The binder covered a largely uncharged patch on a ferredoxin from candidate division MSBL1, where two cysteine-bearing loops and the helices beside them offered small side chains and exposed backbone. What follows are predicted structures and predicted changes in binding, none of them measured.

Target sequence: MAEVSIDQDTCTGCGTCAALCGDVFEIGSAGKAQLVEEYQGDDPASGTVPDDIGCTQTGADSCPVNAITVE

Starting binder sequence: SGYLKSPEARAALLRELYEMIRERYGDELDDDDIVAIIKILAEAAENLVKYHADEMSDDEIVEMLERIAEILVRIVLRRKREERRRHQ

Folding the sequences together gives this model.
């Protein structure tokens, strides 16, 4: 399991993370990246993702403002 | 403010980005690779206009798309180099 967090204040909402990894990321109603509901923890911007998804880090790496952390 | 709200203006910008990537990286990326990058940039442009046109100028949107293009090129090049390594 990987811990994923998104700094929504920094996020521009460009959607590259969702384009490269739609299994994990989506653009929410406020125009900011969030985790898909299945992987959300206490809020939409953080949670845990199975390691076998395969695209989580690539999605995070695509962020032009480095708003996404995978640990 | 907001000429990128026009689909025609976005298409022209995407065409320019296509040619820039092809000119700079055409030795390493084939046209299918560049088309895939441009499809992602098209969605990014739509999202930036849809959600943030009141907050970002058109110049800021163009600058962001150029930054995204560079990132996507690096991702695609890394994948192609890894794929070639597995078959050697």
């Amino acid at each position: 399991m990987a811990e994923v967090s998104i700094d929504q204040d920094t996020c521009t909402g460009c959607g590259t993370c969702a384009a490269l990894c739609g299994d994990v990321f989506e653009i929410g109603s406020a125009g900011k990246a969030q985790l898909v509901e299945e992987y959300q923890g206490d809020d939409p911007a953080s949670g845990t993702v199975p390691d076998d998804i395969g695209c989580t880090q690539t999605g995070a790496d695509s962020c032009p403002v480095n708003a996404i952390t995978v640990e | 403010s907001g000429y990128l709200k026009s689909p025609e203006a976005r298409a022209a910008l995407l065409r320019e980005l296509y040619e820039m990537i092809r000119e700079r990286y055409g030795d390493e990326l084939d046209d299918d690779d560049i088309v895939a990058i441009i499809k992602i940039l098209a969605e990014a442009a739509e999202n930036l206009v849809k959600y943030h046109a009141d907050e970002m100028s058109d110049d800021e949107i163009v600058e962001m798309l150029e930054r995204i293009a560079e990132i996507l090129v690096r991702i695609v090049l890394r994948r192609k180099r890894e794929e070639r390594r597995r078959h050697q």

At the outset, the binder's second helix and the loop after it lay along target residues Thr12 to Leu20, reaching Ile27 and Gly31. Its third helix mainly covered target residues Asp61 to Val65. Every substitution below was made in the binder and compared with the running best, initially the starting design.

## Step 1: Position 71

With threonine in place of Ile71, predicted affinity decreased. Isoleucine, in the third helix, had rested against target Ser62 and Pro64, whereas threonine reached only Ser62. Several other contacts shifted too, but a smaller, more polar side chain probably made a poorer partner for the nonpolar proline ring.

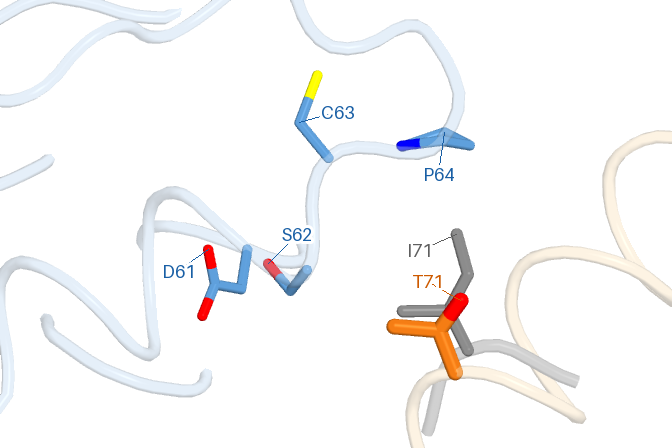
Threonine (orange) in place of Ile71 (gray), with target residues Asp61, Ser62, Cys63 and Pro64 in blue. Here and below, any dashes link polar atoms that lie close in one sampled model; the text goes by what most predictions agree on, which may be fewer bonds.

## Step 2: Position 47

Tyrosine in place of Asn47 was strongly disfavored by the calculation. From the second helix, asparagine had touched target Cys14 and hydrogen-bonded to its backbone. Tyrosine spread over Gly13, Cys14 and Ile27 but lacked that bond, and binder Tyr51 lost its own contact with Ile27. Wider coverage apparently could not replace a well-placed amide.

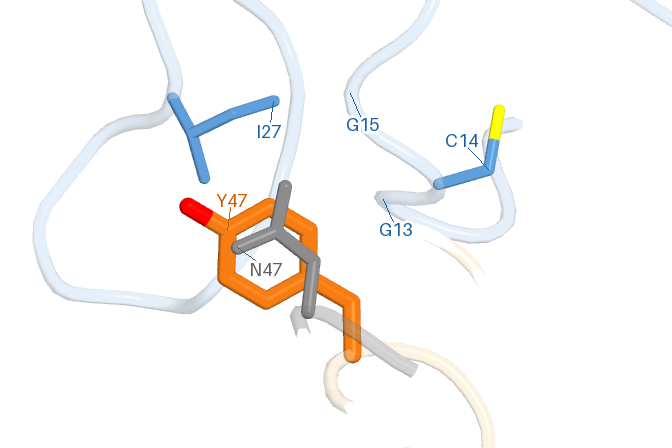
Tyrosine in place of Asn47, with target Gly13, Cys14, Gly15 and Ile27.

## Step 3: Position 40

Leucine in place of Ile40 lowered predicted affinity. Isoleucine, in the second helix, had met both Ala19 and Leu20 of the target, while leucine kept only Ala19. The two isomers are similarly hydrophobic, so the position of the branch probably mattered.

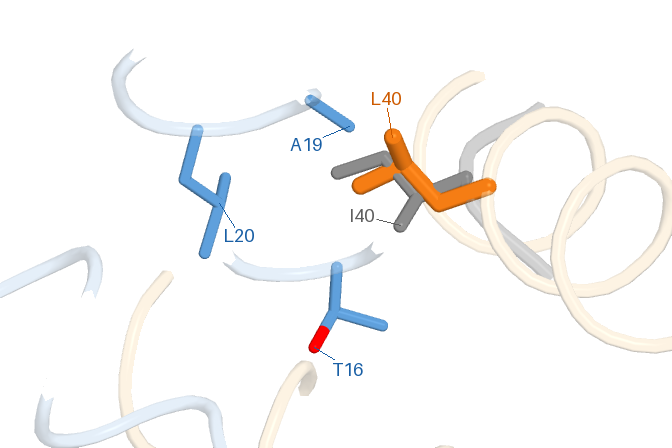
Leucine in place of Ile40, near target Thr16, Ala19 and Leu20.

## Step 4: Position 44

Arginine in place of Ala44 was far inferior by the score. The alanine methyl group, on the second helix, had sat directly against target Cys14. The variant could not be placed reliably on the target, which suggested that there was no room for a long, charged side chain.

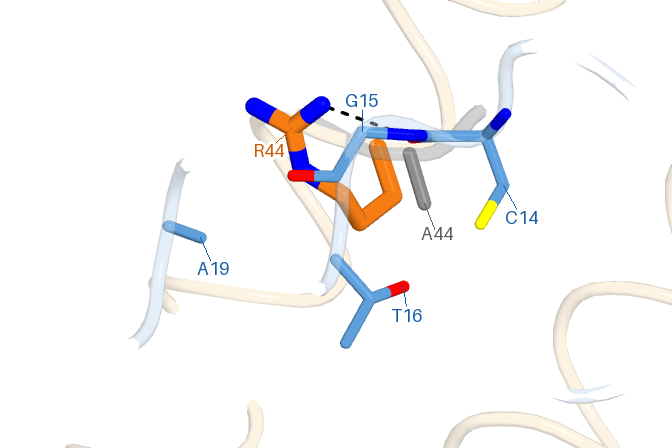
Arginine in place of Ala44, with target Cys14, Gly15, Thr16 and Ala19.

## Step 5: Position 71

For methionine in place of Ile71, predicted affinity was lower. Methionine kept target Ser62 and Pro64 and added Cys63. Elsewhere, binder Leu72 took over target Leu20 from Ile40, Tyr51 left target Ile27, and the salt bridge from Arg78 to target Asp61 opened. Together with the threonine result, this suggested that the site suited a compact, fully nonpolar side chain.

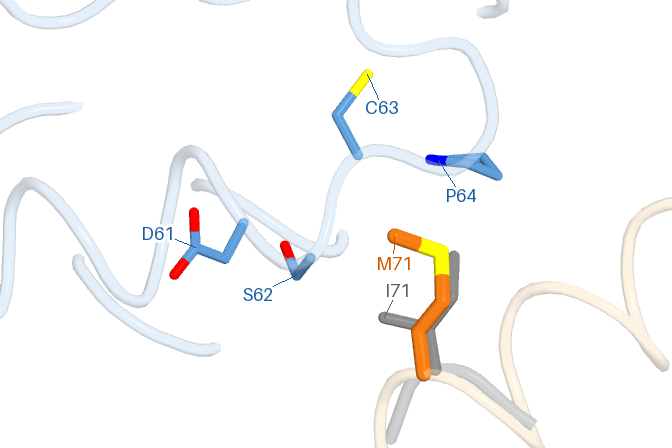
Methionine in place of Ile71, beside target Asp61, Ser62, Cys63 and Pro64.

## Step 6: Position 43

Alanine in place of Glu43 left predicted affinity essentially unchanged, and it was not kept. The glutamate, in the second helix, had only grazed target Cys14 and Ala19, and alanine just brushed Cys14. The same surrounding shifts seen with methionine recurred, along with a new hydrogen bond from Asn47 to the backbone of target Gly13. Those shifts, including the open salt bridge, therefore did not always bring a net penalty.

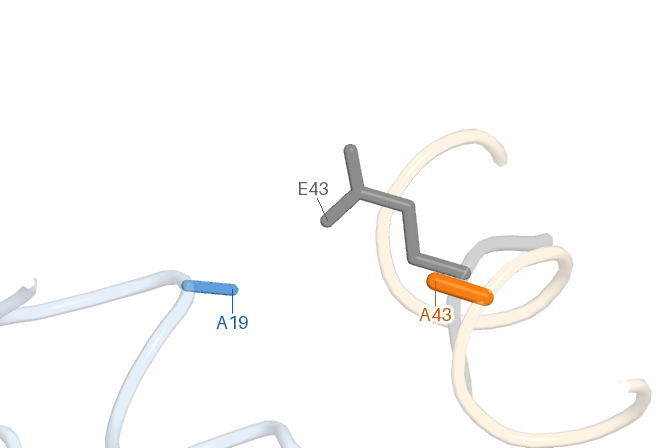
Alanine in place of Glu43, near target Ala19.

## Step 7: Position 68

The calculation disfavored glutamate in place of Ile68. This third-helix isoleucine had spanned both target loops, touching Cys14 and Pro64 as well as Thr16. Glutamate lost Cys14, and binder Ile40 slipped off target Leu20. Partly burying a carboxylate without a positive partner was a likely cost.

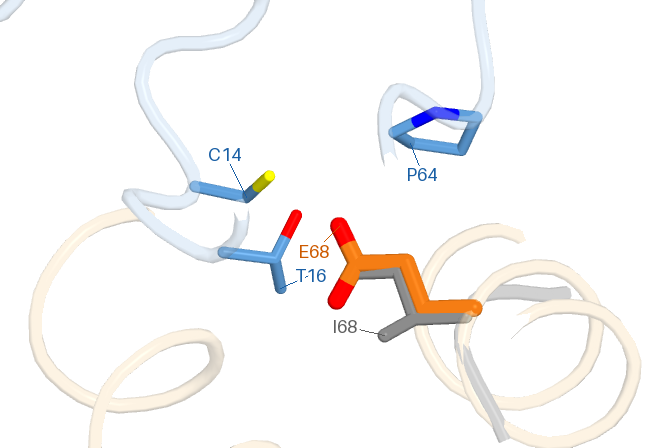
Glutamate in place of Ile68, with target Cys14, Thr16 and Pro64.

## Step 8: Positions 47 and 78

With isoleucine in place of Asn47 and tyrosine in place of Arg78, predicted affinity fell sharply. No dependable binding arrangement emerged. Isoleucine could not supply the side-chain hydrogen bond to target Cys14, and tyrosine, in the third helix, could not form a salt bridge with Asp61. Either loss might have contributed, and the pair could not be separated.

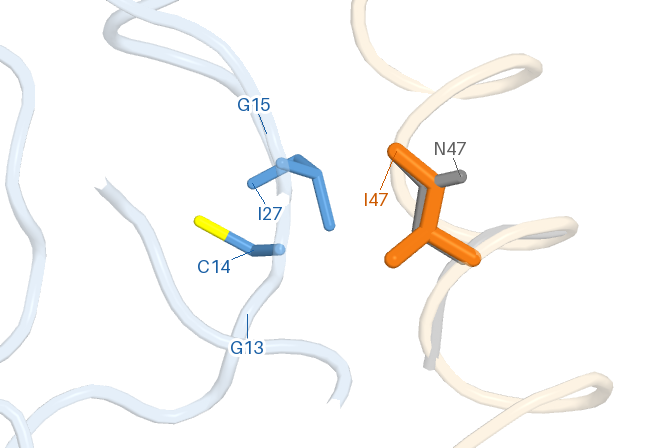
Isoleucine in place of Asn47, with the variant overlaid on the earlier design's pose beside target Gly13, Cys14, Gly15 and Ile27.

## Step 9: Position 79

Glutamate in place of Arg79 increased predicted affinity, and the variant became the running best. Both side chains, on the third helix, made only glancing contact with target Thr58, so the contacts did not explain the gain. Reversing the charge might have eased repulsion within the binder's arginine-rich tail.

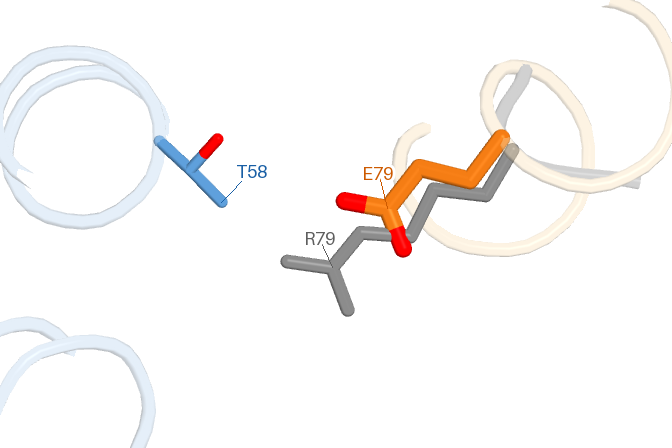
Glutamate in place of Arg79, near target Thr58.

## Step 10: Position 23

Arginine in place of Glu23 was about equal by the score and was not retained. This position lay in the first helix, where neither residue made lasting contact with the target. Its distance from the interface probably made the charge unimportant.

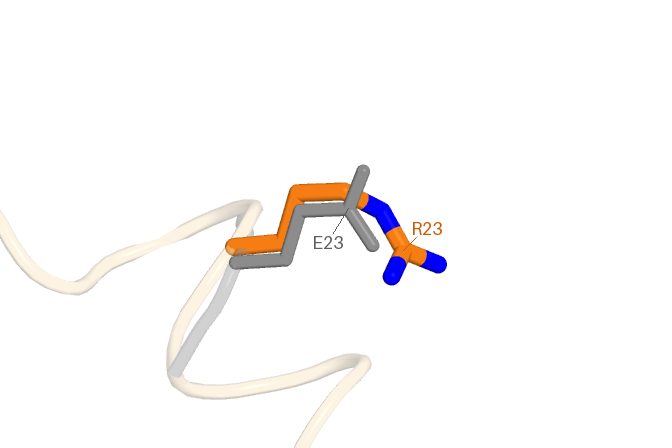
Arginine in place of Glu23, with no target residue near enough to show.

## Step 11: Positions 43 and 52

Valine in place of Glu43, together with lysine in place of His52, was favored by the calculation, and both were carried forward. Valine, like glutamate, only skimmed target Cys14. In the loop after the second helix, lysine still touched target Thr12, but it lost histidine's hydrogen bond to that residue's backbone and brought a positive charge near target Lys32. These contacts did not account for the improvement, and neither substitution could be credited alone.

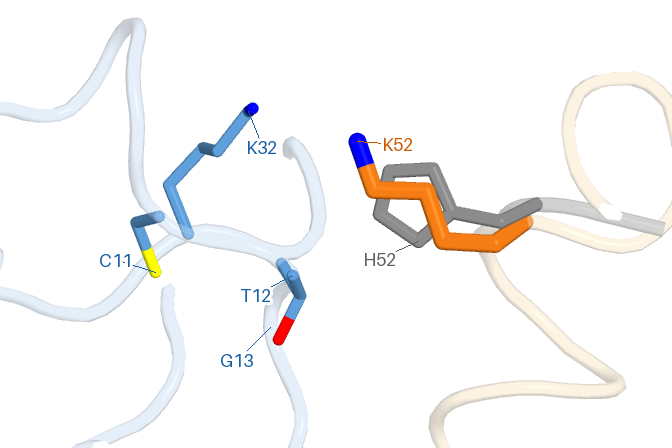
Lysine in place of His52, with target Cys11, Thr12, Gly13 and Lys32.

## Step 12: Position 48

Predicted affinity decreased with methionine in place of Leu48. In the running best, this second-helix leucine touched target Thr12 and Cys14. Methionine held only Cys14, binder Met64 picked up Thr12, and Ile40 lost target Leu20. Branched leucine may have filled the space better than a flexible, unbranched chain.

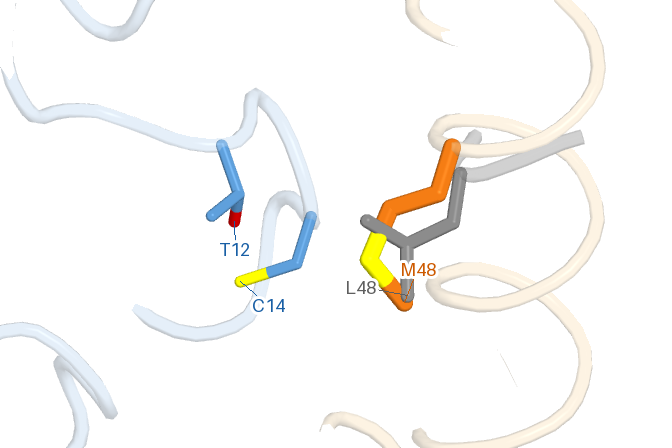
Methionine in place of Leu48, beside target Thr12 and Cys14.

## Step 13: Position 44

Valine in place of Ala44 gave much lower predicted affinity. It kept target Cys14 and added Thr16, and binder Leu72 gained target Leu20. However, Ile40 lost target Thr16 and Ile75 lost Asp61, contacts present in the running best. As with arginine, crowding seemed likely, with even two extra methyl groups disturbing the fit of the helices.

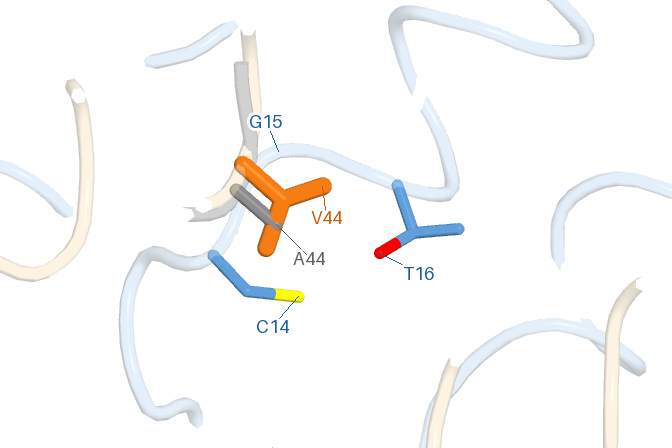
Valine in place of Ala44, with target Cys14, Gly15 and Thr16.

## Step 14: Positions 51 and 68

The combination of arginine in place of Tyr51 and leucine in place of Ile68 was inferior by the score. Tyrosine, late in the second helix, had covered target Ile27 and Gly31, while arginine reached only Gly31. Leucine preserved isoleucine's contacts with Cys14, Thr16 and Pro64. The missing aromatic contact was a plausible cause, although an effect of leucine's shape could not be excluded.

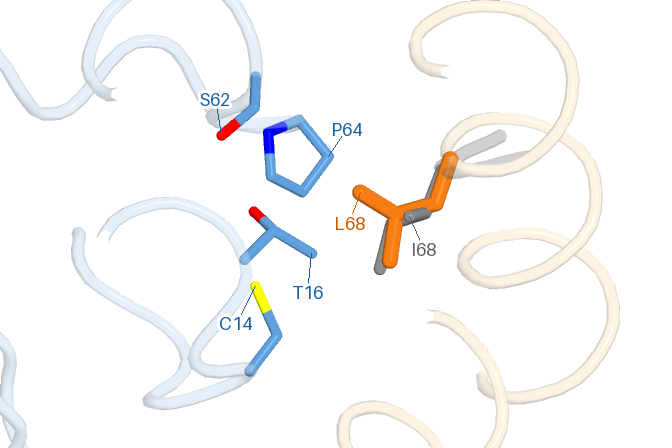
Leucine in place of Ile68, with target Cys14, Thr16, Ser62 and Pro64.

## Step 15: Position 83

Alanine in place of Glu83 made no appreciable difference to predicted affinity, so glutamate stayed. Neither side chain, far along the third helix, engaged the target consistently, which probably left little to gain or lose.

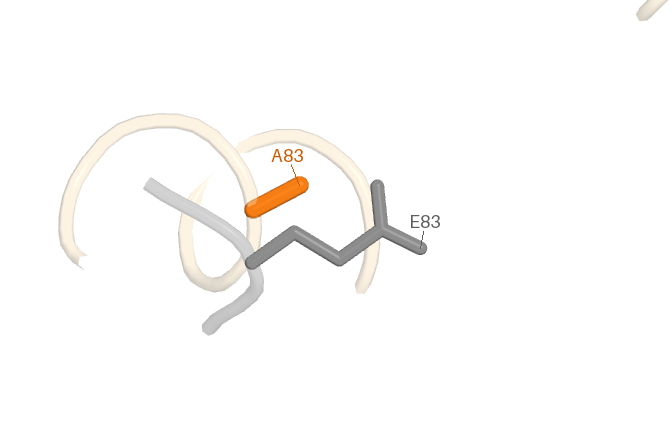
Alanine in place of Glu83, too far from the target for any of its residues to appear.

## Step 16: Position 52

With glutamine in place of Lys52, predicted affinity was higher, and the substitution was kept. Glutamine stayed against target Thr12, restored the hydrogen bond to its backbone and removed the positive charge near Lys32. A neutral amide plausibly suited this spot on both grounds, though it was never compared directly with the original histidine.

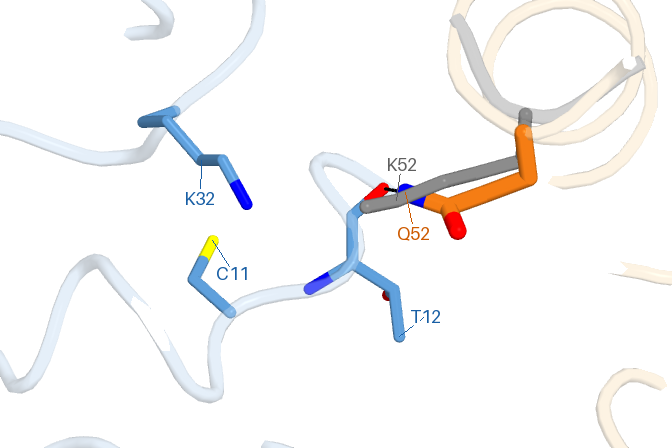
Glutamine in place of Lys52, near target Cys11, Thr12 and Lys32.

## The resulting design

The best design overall carried valine in place of Glu43, glutamine in place of His52 and glutamate in place of Arg79. Its predicted affinity was far higher than that of the starting design, and its interface was modelled with confidence.

Final binder sequence: SGYLKSPEARAALLRELYEMIRERYGDELDDDDIVAIIKILAVAAENLVKYQADEMSDDEIVEMLERIAEILVRIVLREKREERRRHQ

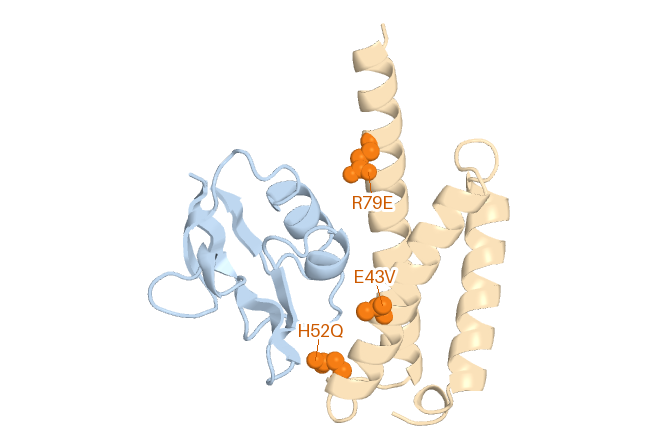
The whole final complex, with the target in pale blue, the binder in pale orange and the side chains that differ from the start as orange spheres.

## What the target asked of a binder

The predictions favored a close nonpolar fit around target Cys14 and Pro64. On the binder, that meant a very small residue at position 44, leucine at 48, and isoleucine at 68 and 71. Ile40 covered target Thr16, Ala19 and Leu20, and the ring of Tyr51 covered Ile27 and Gly31. Met64, against target Pro64 and Val65, and Ile75, against Asp61 and Ser62, completed the surface but were never varied.

Exposed target backbone was best served by neutral amides, with binder Asn47 bonding to Cys14 and Gln52 to Thr12. Binder Arg67 bonded to the backbone of Pro64 and Arg78 paired with Asp61, though neither was tested alone. At the margin, the calculation favored glutamate over arginine at 79, and valine at 43 was part of a favored pair.

The predictions argued against extra bulk at binder position 44, loss of the hydrogen bond at 47, a negative charge at 68 and a positive charge at 52, close to target Lys32. Even conservative hydrophobic substitutions at 40, 48 and 71 were disfavored, suggesting that side-chain shape mattered on this surface as well as nonpolar character.